Biochemist: The target is the XisI protein from Haliscomenobacteraceae, or possibly one domain of it: MAVLTDVKHKKQIIRQLIDRLAKVDATESADATIKVADEPGGHYLLFNNTWKDGRRYYGCFLHIDVNPDGKIWIQHDGTDQNLAELLMEAGILKEEIVLGFQPPGVREVLGFGGG

The starting design is a 65-residue minibinder: MKLKEHDGALYVILKDGSVIVISDTEIRLFPKGVSEEYLLRPGELAPYLSESDLRRVIRRLKAMQ

The predicted pose of the binder on its target:
């Protein structure tokens, strides 16, 4: 009961975060940033998808998973910000955040969740 | 910049969230946000640290010996 409500709330926080971050990138094309939200699976991704000054910008620059246990995995943070800090500012506890892009041994030293 | 000791290695936690791990055998960089790692030579530490932070790292490494 409480875990499911908590997970739904976390998904709402993350959905709002990616909606905000996707809007910042829209300058030359409606398709410049692709947003993928798999709500049942808890997978949230943003992709660059544009041409700028003759160069191609394509690829995932944000990947966050919300696991059923209430842990939030940051799998990739290609933003110019710090996603973990943004999540904590939104009320997520540090121990609930797993830096999935780091090896497990490094995660333990930083004080984030272990997974 | 924060410093933490763990299992005989010094963890240098940079402001952007990148981590440099200094052990007796190697220096390894874990950039923020990506699953990549880079082996550094000792002279390659300077670009990542201010002069004062580098002195703090060196002082801590000496104290660990």
């Amino acid at each position: 009961m409480a875990v499911l409500t908590d997970v739904k709330h976390k998904k709402q926080i993350i959905r709002q975060l990616i909606d905000r971050l996707a809007k910042v990138d829209a300058t030359e094309s409606a398709d410049a940033t692709i947003k993928v939200a798999d709500e049942p699976g808890g997978h949230y991704l943003l992709f660059n998808n544009t041409w700028k000054d003759g160069r191609r910008y394509y690829g995932c620059f944000l990947h966050i998973d919300v696991n059923p246990d209430g842990k939030i995995w940051i799998q990739h943070d290609g933003t110019d910000q710090n996603l973990a800090e943004l999540l904590m500012e939104a009320g997520i506890l540090k121990e609930e955040i797993v830096l999935g892009f780091q090896p497990p041994g490094v995660r333990e030293v930083l004080g984030f969740g272990g997974g | 910049m924060k410093l933490k000791e763990h299992d005989g290695a010094l963890y240098v936690i940079l402001k952007d969230g990148s981590v440099i791990v200094i052990s007796d055998t190697e220096i390894r960089l874990f950039p923020k946000g990506v699953s990549e790692e880079y082996l550094l030579r000792p002279g390659e530490l300077a670009p990542y640290l201010s002069e004062s932070d580098l002195r703090r790292v060196i002082r801590r490494l000496k104290a660990m010996q």

How does it sit on the target?

Structural biologist: Its strands cover a helical patch. Binder K4, H6 and Y11 rest on target V109, I13 on L110, V19 on V106 and L110, and F30 on P103 and V106.

A binder loop meets a more polar region. There, K32 forms a salt bridge with target D77 and hydrogen bonds to the backbone of D77, T79 and Q81. The backbone of binder G33 bonds to H76 and D77, V34 leans on H76, and S35 bonds to the backbone of F101. These structures, like every effect on binding we discuss, come from computation rather than experiment.

Biochemist: What happens with H6→F in the first strand and K32→T in the loop?

Structural biologist: The predicted effect is strongly negative, and the variant has no reliable placement. Threonine lacks the reach and charge that lysine uses at target D77, a plausible cost, but the swap beside V109 could also contribute.

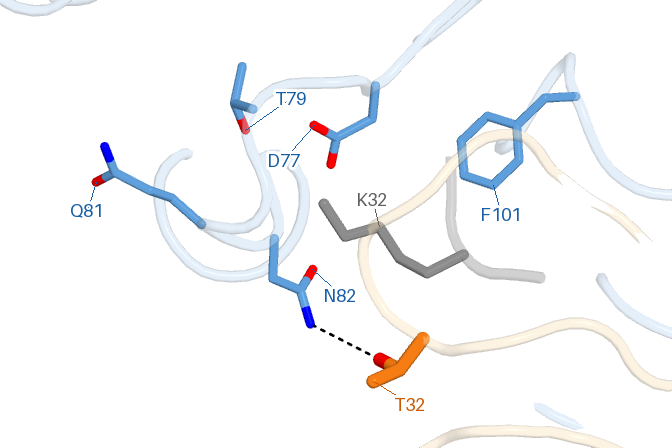
K32→T near target D77, T79, Q81, N82 and F101, with the old side chain gray, the new one orange and target residues blue. The close-ups each come from a single predicted structure, whose polar contacts are dashed; some don't hold up in repeat predictions, and the text doesn't count them.

Biochemist: And V19→F in the third strand, with P31→V in the loop?

Structural biologist: Strongly negative in the prediction, with the binding geometry uncertain. Phenylalanine may crowd target V106 and L110. Binder P31 only grazes F101, but its rigid ring might help shape the loop.

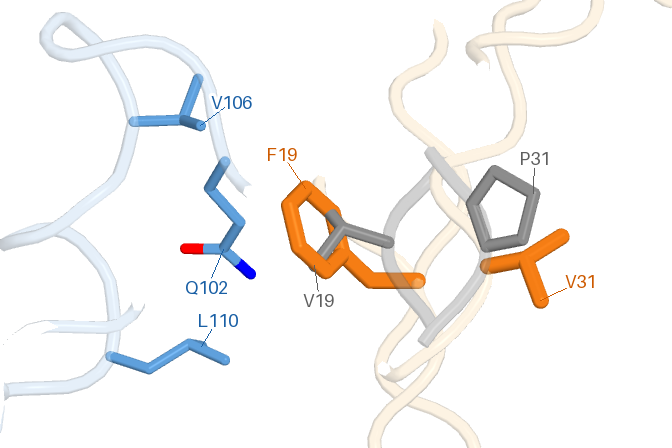
V19→F and P31→V, with target Q102, V106 and L110.

Biochemist: How about Y11→Q and F30→M, in the second and fourth strands?

Structural biologist: Together they have a large negative predicted effect. No dependable pose emerges, so I can only infer that flexible side chains poorly replace the rings lying against target V109, P103 and V106.

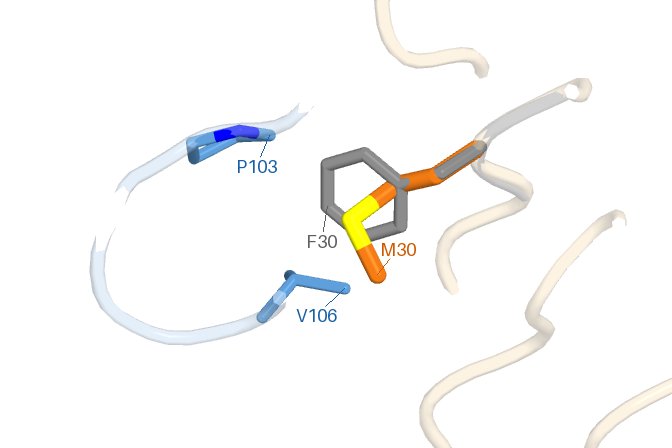
F30→M beside target P103 and V106, with the variant laid onto the earlier design's pose.

Biochemist: What about I13→V in the second strand and V34→A in the loop?

Structural biologist: The predicted effect is negative, so the starting design remains the current lead. Both swaps shorten side chains, perhaps loosening contact with target L110 and H76, though the pose is too uncertain to confirm that.

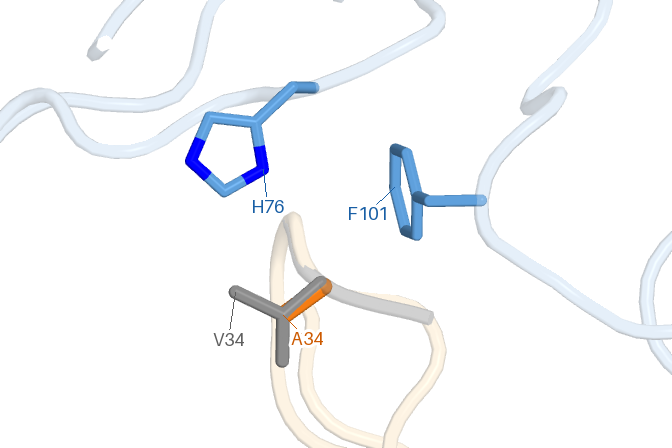
V34→A beside target H76 and F101.

Biochemist: Suppose the loop takes K32→Y and V34→Y.

Structural biologist: That gives a positive predicted effect and becomes the current lead. Lysine's salt bridge and backbone bonds go, as does the bond from binder S35 to F101. In exchange, Y32 hydrogen bonds to target D77 and N82 and lies against both, as well as F101. Binder Y34 keeps the H76 contact and reaches G78. A ring with a polar tip seems suited to this mixed surface, although the pair doesn't separate each swap's contribution.

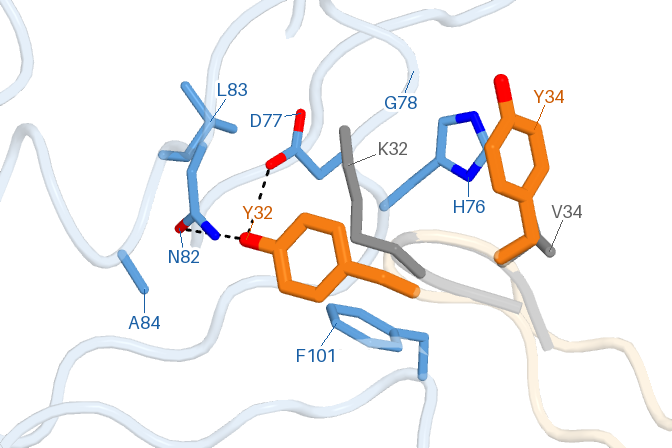
K32→Y and V34→Y among target H76, D77, G78, N82, L83, A84 and F101.

Biochemist: From there, what do K4→S in the first strand and Y34→Q do?

Structural biologist: Their predicted effect is sharply negative. Binder K4 touches target V109 and bonds to its backbone, whereas serine hardly reaches it. Q34 only brushes H76 and F101, losing the ring's packing against H76 and G78. Either loss could matter.

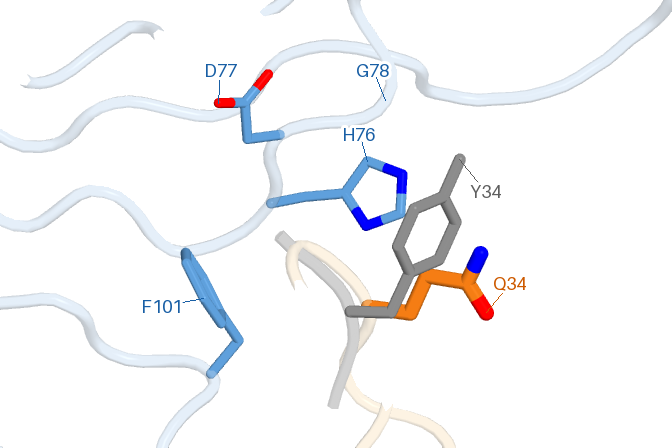
Y34→Q near target H76, D77, G78 and F101.

Biochemist: And K4→Y with D16→H, in another binder loop?

Structural biologist: This pair comes out negative in the prediction. Y4 still rests on target V109 but loses the backbone bond, which may be the cost, even though binder Y32 gains a bond to the backbone of L83. Position 16 scarcely meets target N82 with either side chain.

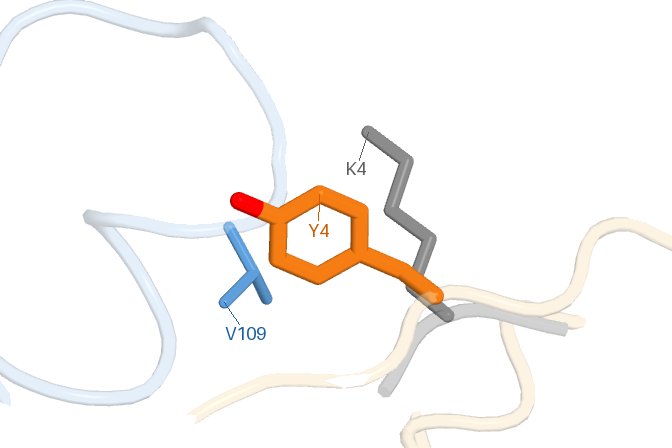
K4→Y beside target V109.

Biochemist: What follows from G33→L and Y34→E?

Structural biologist: A strongly negative predicted effect, without a trustworthy pose. Glycine's lack of a side chain may let its backbone approach target H76 and D77, which leucine could obstruct. Glutamate also removes a ring and may place negative charge near D77.

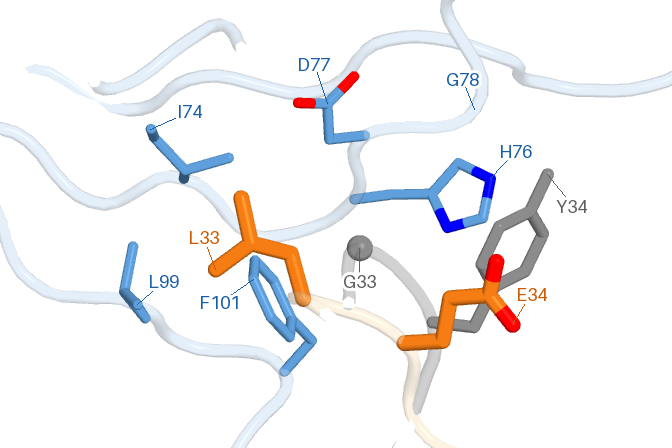
G33→L and Y34→E laid onto the earlier design's pose, near target I74, H76, D77, G78, L99 and F101.

Biochemist: What does F30→V do alone?

Structural biologist: Its predicted effect is negative. Phenylalanine sits against target P103 and V106, while valine merely skims them and Q102. Binder E37 picks up contact with P103, apparently too little to replace the ring.

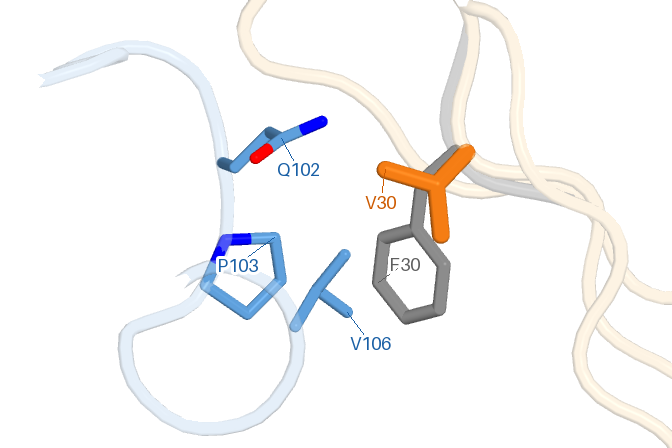
F30→V beside target Q102, P103 and V106.

Biochemist: How do D16→N and Y34→V fare?

Structural biologist: The predicted effect is about neutral, and the current lead stays. Position 16 remains at the fringe of target N82, and V34 touches H76 but not G78. That hints that Y32 supplies more of the earlier gain than Y34.

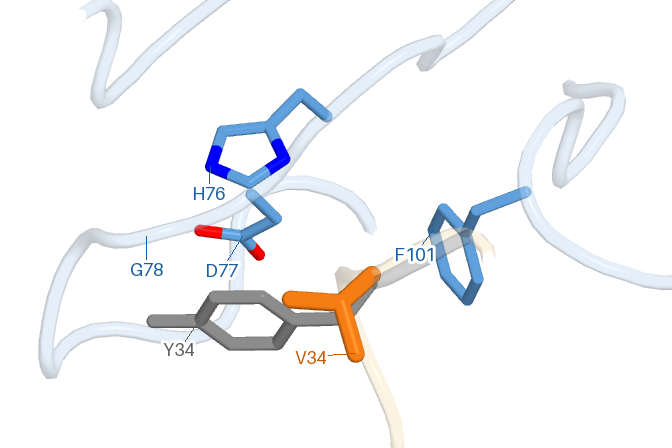
Y34→V near target H76, D77, G78 and F101.

Biochemist: And D16→H by itself?

Structural biologist: Essentially neutral in the prediction, so it isn't kept. A glancing contact with target N82 becomes a hydrogen bond from the binder's backbone, without evident benefit. This suggests that the setback with K4→Y and D16→H comes from Y4 or from the combination.

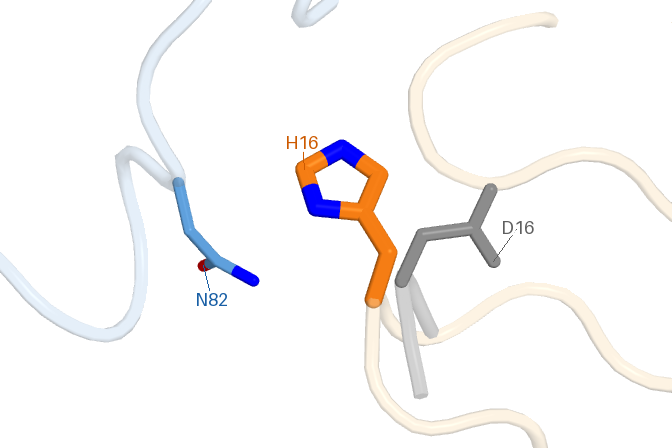
D16→H beside target N82.

Biochemist: What about K4→Y paired with I13→E?

Structural biologist: The predicted effect is positive, and both swaps enter the current lead. Y4 gives up lysine's backbone bond but now covers target L110 as well as V109. E13 lies against L110, as isoleucine does, and binder Y32 gains a bond to the backbone of L83. Since Y4 fares worse alongside H16 and I13, E13 may help it settle, but the contacts don't show how.

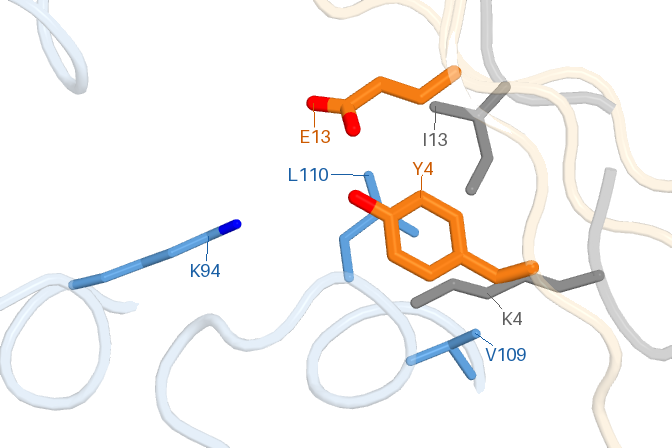
K4→Y and I13→E near target K94, V109 and L110.

Biochemist: What comes of Y11→F?

Structural biologist: A neutral predicted effect, so tyrosine stays. Both rings contact target V106 and V109, suggesting that the hydroxyl adds little here.

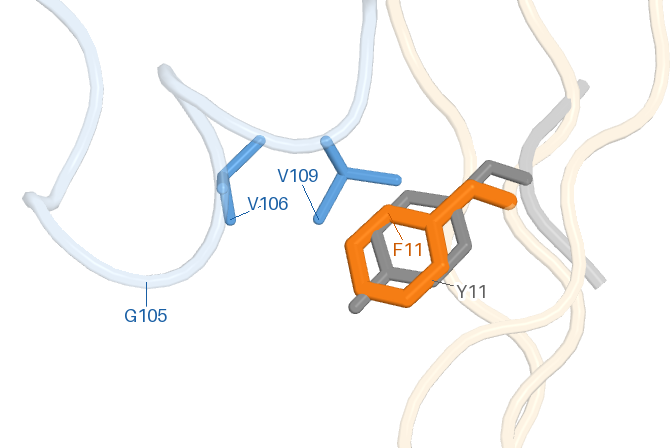
Y11→F beside target G105, V106 and V109.

Biochemist: And V19→A?

Structural biologist: Here the predicted effect is positive, making this variant the current lead. Valine presses against target L110, while alanine only grazes it, Q102 and V106. However, binder Y11 now reaches L110, and V21 meets V106. A smaller side chain probably lets its neighbours sit closer to the helix.

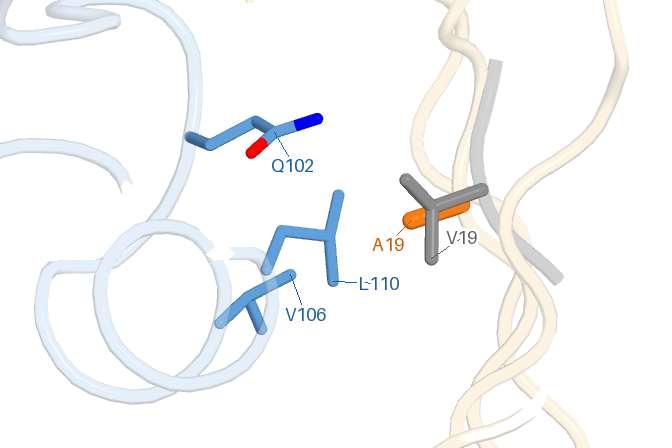
V19→A near target Q102, V106 and L110.

Biochemist: How does Y11→M compare?

Structural biologist: It has a large negative predicted effect. Methionine keeps target V106 and V109 but loses L110, and binder V21 parts from V106. New polar contacts appear: binder E13 forms a salt bridge with K94 and bonds to the backbone of G111, and the backbone of binder G17 bonds to Q102. They apparently cannot replace the ring's broad packing.

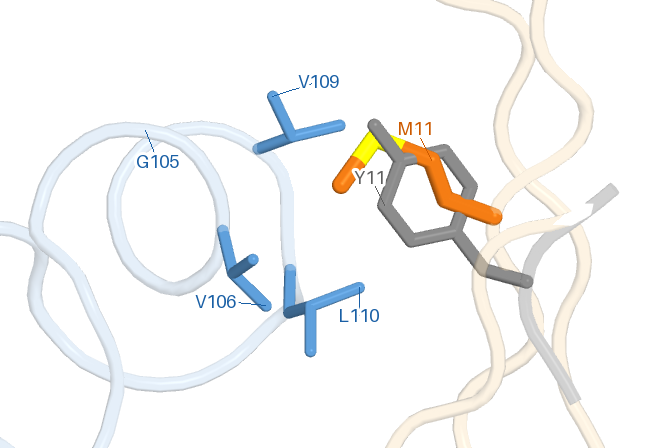
Y11→M beside target G105, V106, V109 and L110.

Biochemist: What happens with F30→M and G33→R?

Structural biologist: The prediction is strongly negative, and the variant cannot be placed with confidence. Methionine removes the ring from target P103 and V106, while arginine may disrupt the backbone's approach to H76 and D77. Neither swap can be blamed alone.

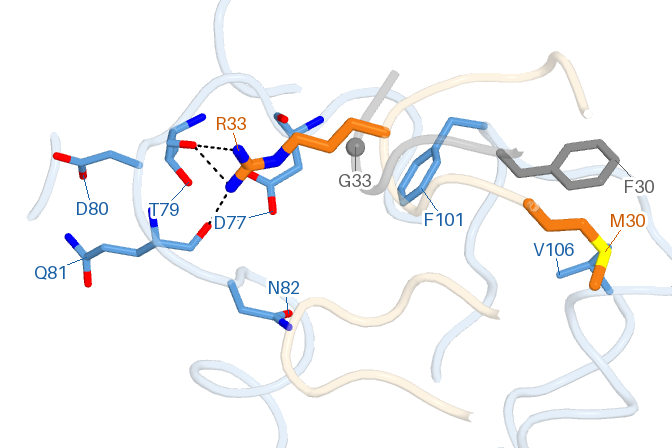
G33→R and F30→M, with target D77, T79, D80, Q81, N82, F101 and V106.

Biochemist: And Y4→T?

Structural biologist: Its predicted effect is heavily negative. Threonine retains target V109 but not L110. Binder Y11 also loses L110, and V21 loses V106, although E13 gains a salt bridge with K94. In this setting, the ring seems to support packing across the strands.

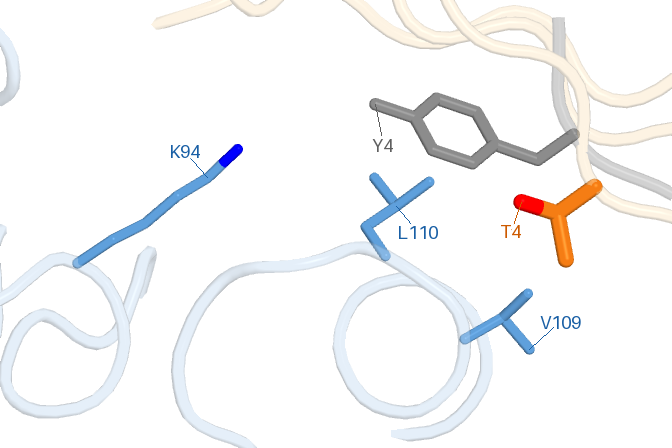
Y4→T near target K94, V109 and L110.

Biochemist: What does Y32→V do?

Structural biologist: The predicted effect is strongly negative. In the current lead, Y32 hydrogen bonds to target D77 and N82 and the backbone of L83 and A84, while nestling against D77, N82, A84 and F101. Valine, short and without a hydroxyl, only brushes D77 and F101, which likely explains the loss. Elsewhere, binder Y4 trades its V109 packing for bonds to K94 and the backbone of L110, and E13 pairs with K94, without rescuing the variant.

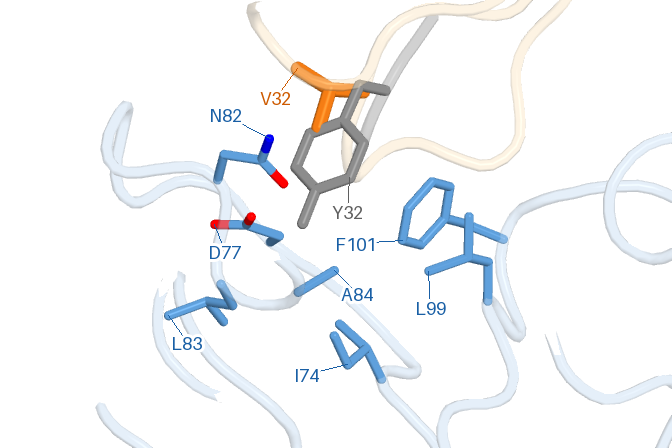
Y32→V among target I74, D77, N82, L83, A84, L99 and F101.

Biochemist: Which design comes out best overall?

Structural biologist: The one carrying K4→Y, I13→E, V19→A, K32→Y and V34→Y. Against the start, their combined predicted effect is strongly positive, and the interface is modelled with confidence. Its sequence is: MKLYEHDGALYVELKDGSAIVISDTEIRLFPYGYSEEYLLRPGELAPYLSESDLRRVIRRLKAMQ

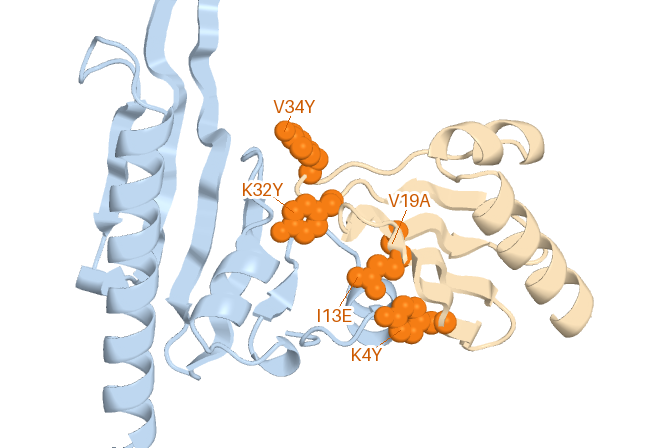
The whole final complex, with the target pale blue, the binder pale orange and side chains that differ from the start as orange spheres.

Biochemist: So what does this target want from a binder?

Structural biologist: The predictions favor broad, nonpolar cover over target P103, V106, V109 and L110. On the binder, that means phenylalanine at 30, an aromatic ring at 11, and tyrosine at 4 when accompanied by E13. Small alanine at 19 seems to leave room for that packing, with H6 and V21 completing it.

At the polar region, they favor tyrosine at binder position 32, combining ring contact with hydrogen bonds around target D77 and N82. Glycine at 33 appears worth keeping for its backbone bonds, though it is only replaced alongside other swaps. Position 34 seems to accept tyrosine or valine against target H76, and position 16 appears tolerant.

They disfavor replacing the rings at 4, 11, 30 and 32 with short or flexible side chains and, less certainly, adding bulk at 19 or 33. Avoid trading packing for a salt bridge to target K94: every variant that gains it loses packing elsewhere and is predicted to bind much less well.